Interviewer: The binder covers a patch of strands and glycine-rich loops on a PEP-CTERM protein-sorting domain-containing protein from Marinobacter.

The target's sequence: MNIKMLVTSIALAGVAFSAQAVPVNVSEANGERSLQTIIAEDVIAPGYTTSLDVNTDQASPSDLWKNSDSGLSPTRYIASIAGLSGSTTFGIYDPNDLTKTYTIFDGSVDGVGAGETFGLDANGDVYSDFNTFTGVTFSSTTFGFFIDVAGQMIYSQNSLNATSTLTDQQHMVAYQGQGDTINLPGFGGDTTWTQGGWLLAWEDTLGQGSDYDFNDLVVFIESAIPVPEPGTLALLGLGLAGLGAARRRQKA

The starting minibinder: MTEEEYIELLKEMAKERLGLEDDEFEELKSGSEEFEGKIYYELKIRSFKTNKRYSFFEIVEKEN

The two are predicted to dock like this:
Amino acid sequence: MNIKMLVTSIALAGVAFSAQAVPVNVSEANGERSLQTIIAEDVIAPGYTTSLDVNTDQASPSDLWKNSDSGLSPTRYIASIAGLSGSTTFGIYDPNDLTKTYTIFDGSVDGVGAGETFGLDANGDVYSDFNTFTGVTFSSTTFGFFIDVAGQMIYSQNSLNATSTLTDQQHMVAYQGQGDTINLPGFGGDTTWTQGGWLLAWEDTLGQGSDYDFNDLVVFIESAIPVPEPGTLALLGLGLAGLGAARRRQKA
Amino acid sequence: MTEEEYIELLKEMAKERLGLEDDEFEELKSGSEEFEGKIYYELKIRSFKTNKRYSFFEIVEKEN
């Protein structure tokens, strides 16, 4: 009898759940506002509170996205809430061709509270300003988010952020609306943070200098939903062949 | 309220929140779009104090 095979089966079952994104422990910001404080002060409307917890409420998956709107409008609302420095840009990319990008916010020209709409139509054509074609066409309707920090690209797909220490850790965390009352920069009044609204928080440092406070850029989006990476189904198939995996974490 | 009236309210909000006088910004875009049962009024400006862009929104539930 091979005892390694028994231990491997048990270990594989224990490790198989790690195919889901593991929640990142969001650190306290040294000398800066924490992500929890930014949400409470800049997102939640004055006089209201939230039960949202930056450590327990991270969404999974959060690597790739599509428009949630089945309609013909490519329009989305995005607000820059905190952290957009003059050397940072934020945008979307084609996961099948990383050279195809569209910049939504550019810190050299956009202030905190800047807003933009974007979307992809059925042909992968990227639109902004509600219905203005950007001239950029993606290979599909699936996109990722990126930041570019002084020439360093950081992707929502953490597998693209190759370093010796960060290959398994996300640099973007996403929070789905739970019905809180919010007042975003640039909005005239209170509104409801519905399940169609998402807060994206970024860690802008790769490698060992990263402090994982996720307060380097905070953006709010609407009408986008996360989608699983193509390889997620292959990992599930291997797990089913081994031990059977819980599929509920794959559904978003 | 009309679209023009909402845009004027957004201009007043922009001036208050950014500390701007009438001659200290330019309008880049304004208008409205209906999206998911709501009407979004938008004002996009460039501040001459910061030389940066800012956006202001008013969201109204669409009535039957």

How do they meet?

Designer: The binder's third strand runs along target V109–G115 and the loop around F187, which its first helix also touches. Its other strands reach D129, F130 and Y77. Every residue we discuss above position 64 is the target's. All structures and outcomes here are computed, not measured.

Interviewer: Quick check on F57Y: gain, loss, or wash?

Designer: A predicted wash, so the start remains the reference. Tyrosine keeps this third-strand position against target Y77, G115 and F187, though a backbone hydrogen bond to G188 goes. The added hydroxyl seems merely tolerated.

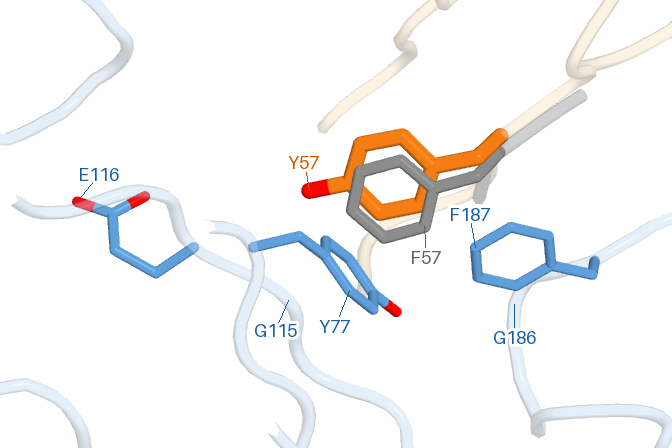
F57Y near Y77, G115 and F187, with the old side chain gray, the new one orange and target residues blue. Each close-up shows one of several predicted models, with close polar atoms joined by dashes; the text goes by what most predictions agree on, which may be fewer bonds.

Interviewer: Does the binder bind better with S55Q/F57Y/E58N/I59E?

Designer: No, it is predicted to be worse. Q55 loses serine's hydrogen bond to the target's G115 backbone, and E59 gives up isoleucine's contact with F187. F57Y alone was neutral, which suggests the other third-strand swaps contribute.

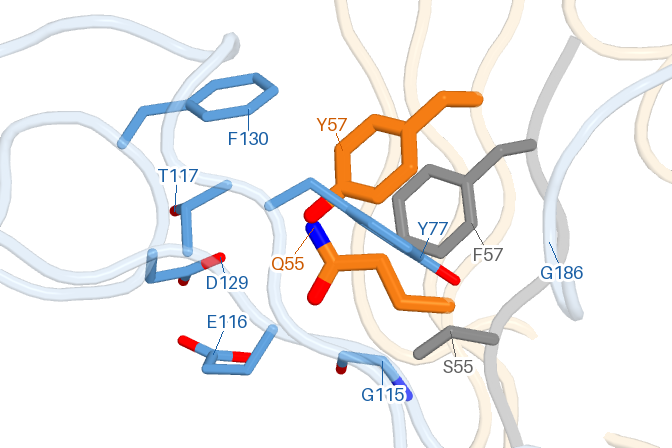
F57Y and S55Q near target Y77, G115 and T117.

Interviewer: Tell me whether K29R/K44R/F57M improves affinity.

Designer: No, predicted affinity drops. R29, on the first strand, loses the salt bridge to target D129, and M57 loses touch with G115 and G188. On the second strand, R44 keeps its bridges and adds a hydrogen bond, apparently too little compensation.

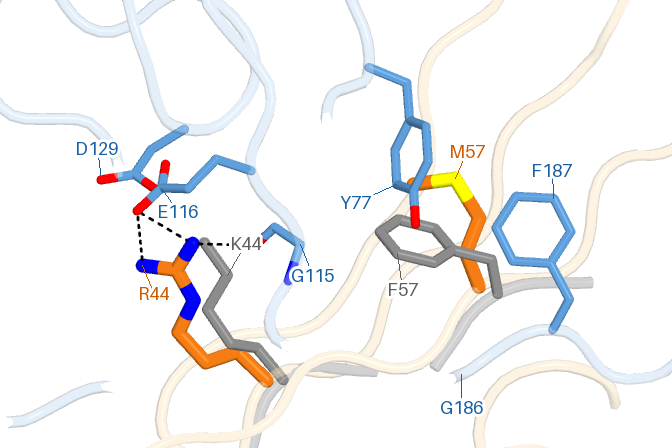
F57M and K44R near target Y77, E116, D129 and F187.

Interviewer: Would an S32T/E33V/E34A/E42R mutant lose grip?

Designer: No, its modelled grip tightens, and it becomes the reference. On the second strand, E42 sat near the like-charged target D129, whereas arginine forms a salt bridge there. That is the likeliest cause, though it isn't isolated. V33 still rests on F130, and positions 32 and 34 make no lasting contact.

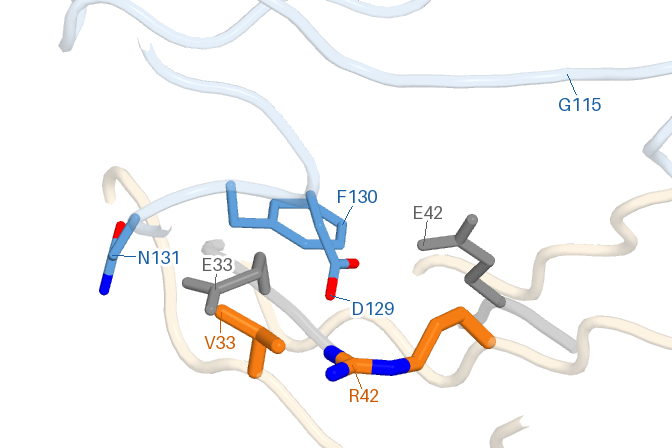
E42R and E33V near target D129 and F130.

Interviewer: Would R53Y be a step backward?

Designer: Yes, predicted binding worsens. Tyrosine keeps the third strand's backbone bonds to target V109 and G111, but loses the D110 salt bridge and side-chain contact with V109. A positive charge probably suits this acidic spot.

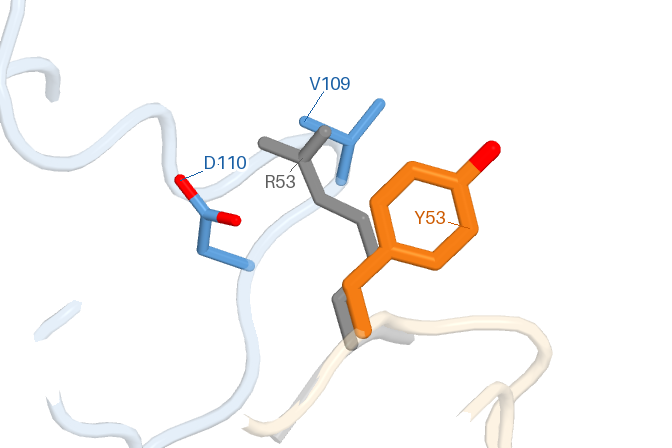
R53Y beside target V109 and D110.

Interviewer: And E36G: gain, loss, or wash?

Designer: A predicted gain, and our new reference. This loop position gives up its contacts with target L72 and S73, while R42 picks up F130 and F57 picks up G186. Perhaps glycine's flexibility lets the neighboring strands settle.

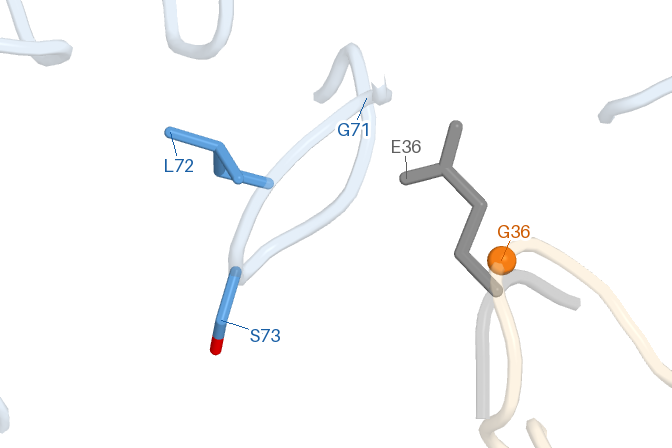
E36G near target L72 and S73.

Interviewer: Is binding better with K29D/F35H/K38S?

Designer: No, far worse in the prediction. D29 replaces a salt bridge with a like charge beside target D129, a plausible penalty. H35, also on the first strand, trades N131 for S73 and a hydrogen bond to T75. Position 38 makes no lasting contact either way.

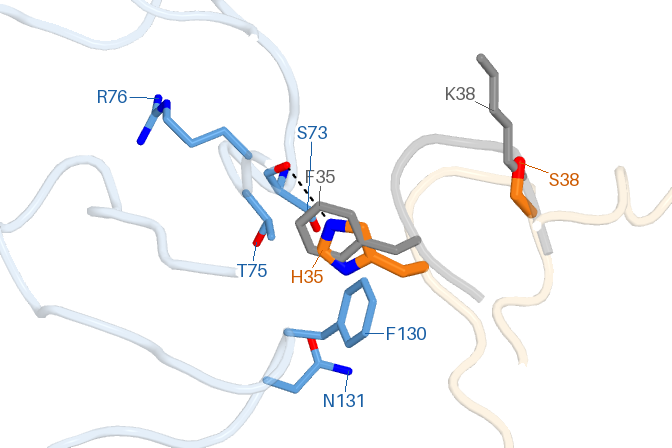
F35H and K38S near target S73, T75 and F130.

Interviewer: Does M13R improve affinity?

Designer: No, computed affinity falls sharply. This helix position still lies against target F187 and G188, but nearby R17 loses its backbone hydrogen bonds to L184 and P185, and F35 leaves F130. The arginine may disturb its neighbors in this arrangement.

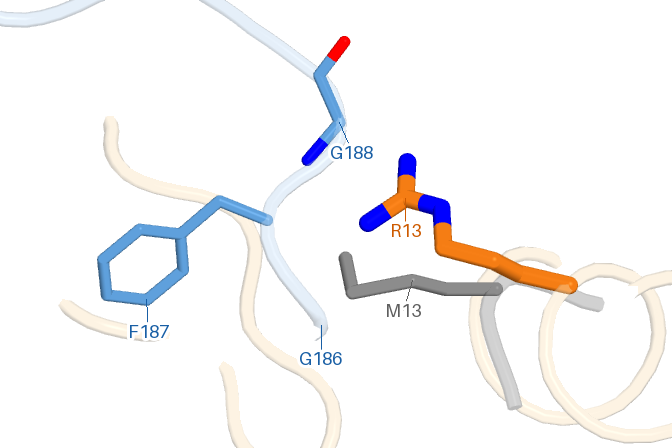
M13R beside target G186, F187 and G188.

Interviewer: Would Y54M loosen the grip?

Designer: Yes, the modelled grip loosens. This third-strand side chain moves from target G111 to G113 and P185, the binder shifts, and R17 loses bonds to N183 and L184. The flat ring against glycine may help fix the binder's position.

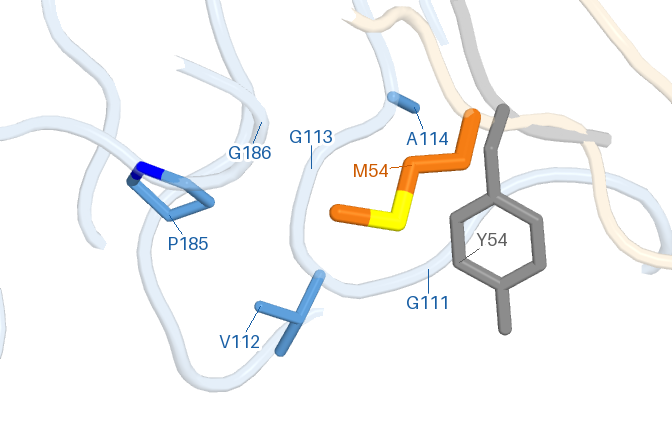
Y54M near target G111, G113 and P185.

Interviewer: Is F48K a step backward?

Designer: More like standing still, by prediction, so it isn't kept. Neither side chain at this loop position holds on to the target.

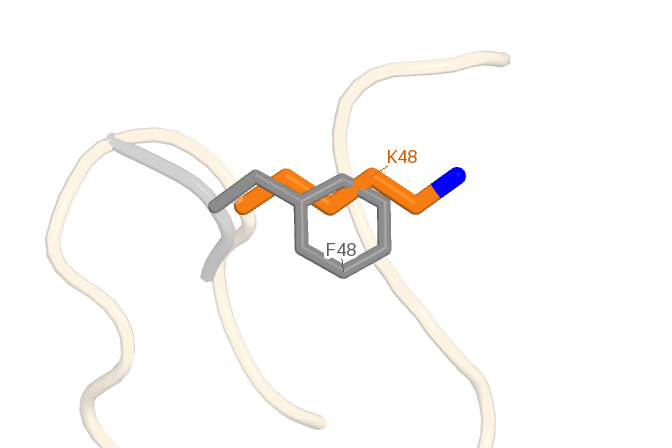
F48K, with no target residue close enough to draw.

Interviewer: What about M13R/G36E/I59E: gain, loss, or wash?

Designer: A predicted gain, making it the reference. R13 now hydrogen-bonds to the target's G186 backbone. The restored E36 bonds to S223 despite the like-charged E222 nearby, and A34 meets L72 and S73, while E59 lets go of F187. M13R alone did badly, so its effect seems to depend on its company, and no single swap earns the credit.

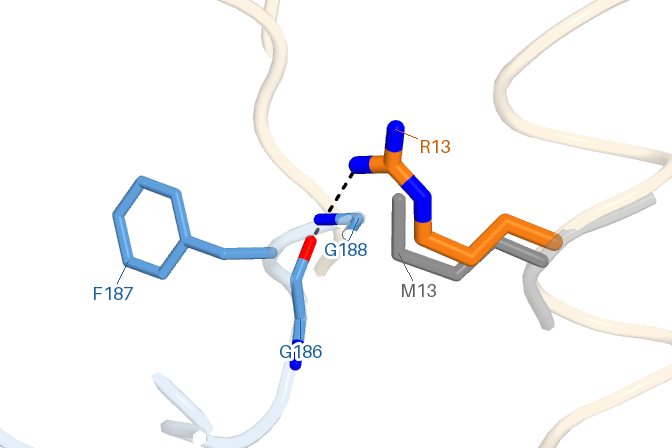
M13R against target G186, F187 and G188.

Interviewer: Does R17N/E36T/S55N bind better?

Designer: No, it is expected to be far worse. The shorter N17 loses the helix's hydrogen bonds to target N183 and F187, T36 loses S223, and R13's bond to G186 goes too. N55 gains a bond to G115, seemingly small recompense.

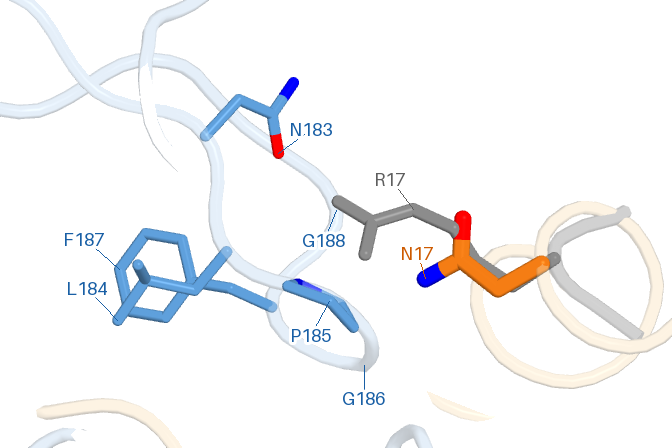
R17N beside target N183, G186 and F187.

Interviewer: Tell me whether G31V/E36K/K52I/S55M raises affinity.

Designer: No, predicted affinity drops steeply, and the binder finds no reliable placement, so the new contacts can't be read. K52, on the third strand, had bonded to the target's G107 backbone and lain along S108–G111. Isoleucine's side chain can't make that bond, but any of these swaps could be responsible.

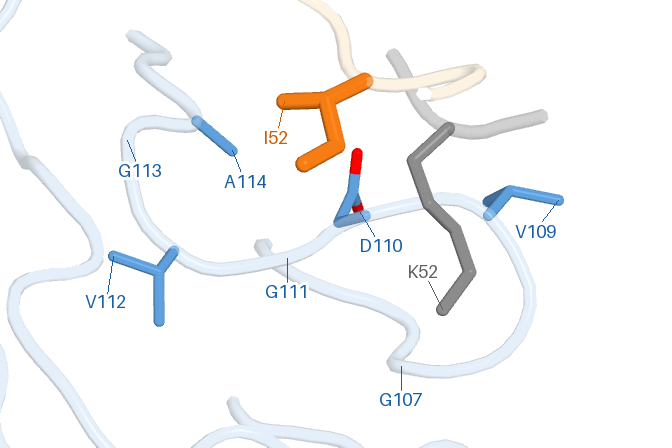
K52I near target G107, V109, D110 and G111.

Interviewer: Would K29A/K38N/R53Y/S55G lose grip?

Designer: Yes, badly in the model, and the binder shifts. A29 and Y53 forfeit salt bridges to target D129 and D110, and N38 leaves L72, which lysine only grazed. G55 adds a backbone bond to G115. The lost charges are plausible causes, since R53Y also hurt alone.

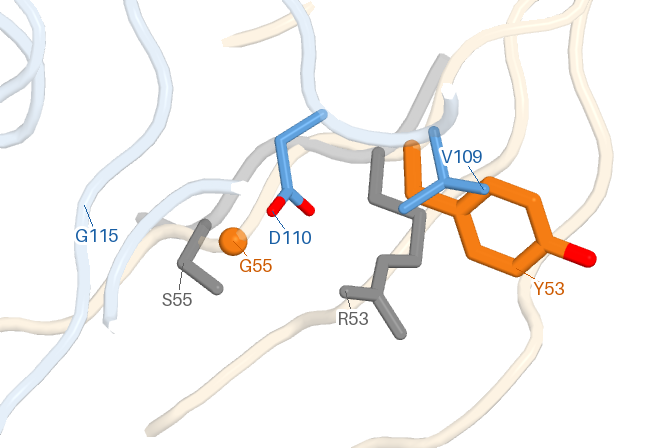
R53Y and S55G near target V109, D110 and G115.

Interviewer: Would R13W/F35T/F56N set the binder back?

Designer: Yes, predicted binding is far worse. In the reference, F35 nestles against target R76, Y77, T117 and F187, and the small threonine abandons them all. W13 loses the G186 bond and the F187 contact, while N56 still touches G186. Lost packing probably matters, though the swaps can't be separated.

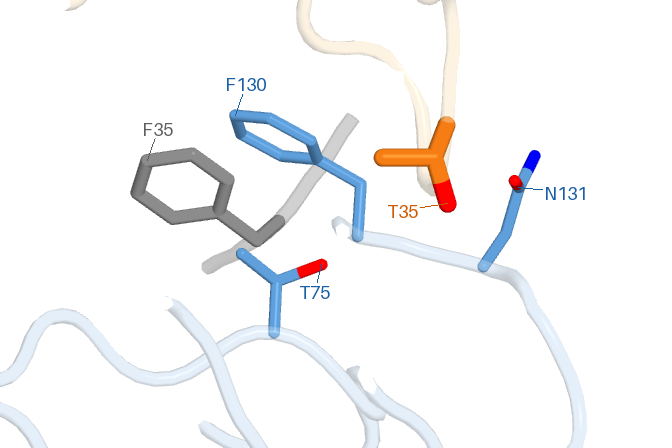
F35T near target T75, F130 and N131, with the old binder laid onto the new pose.

Interviewer: F35W: gain, loss, or wash?

Designer: A large predicted loss. Of phenylalanine's partners, tryptophan keeps only target R76, and neighboring A34 loses L72 and its backbone bond to T75. The larger ring is probably too bulky to sit where phenylalanine did.

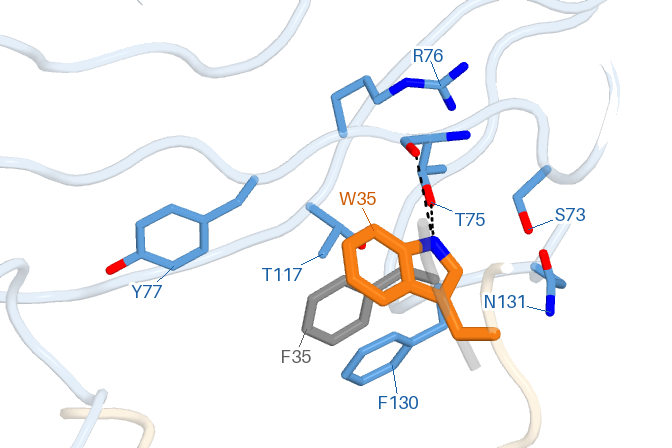
F35W near target R76, Y77 and T117.

Interviewer: Which design comes out best overall?

Designer: The reference reached with M13R/G36E/I59E. Relative to the start it carries M13R/S32T/E33V/E34A/E42R/I59E, and it is predicted to bind far better, with a confidently modelled interface.

Its sequence: MTEEEYIELLKERAKERLGLEDDEFEELKSGTVAFEGKIYYRLKIRSFKTNKRYSFFEEVEKEN

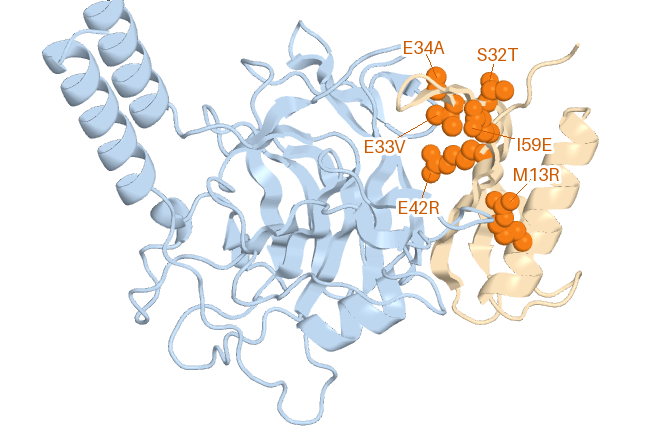
The final complex, with the target pale blue, the binder pale orange and the side chains that differ from the start as orange spheres.

Interviewer: So what does this target want from a binder?

Designer: The predictions favor positive side chains facing its acidic residues: binder K29, R42 and K44 around D129, R42 also at E116, and R53 at D110. They favor phenylalanine at 35 and an aromatic ring at 57, both against target Y77 and F187, with Y54 on G111. Long hydrogen-bond donors suit the loops, with K52 reaching G107 and R17 reaching N183 and F187. Arginine at 13 is favored only alongside other swaps, and position 36 also depends on context. The predictions argue against acids facing D129, removing the charge at 53, methionine at 54, and a bulkier ring at 35.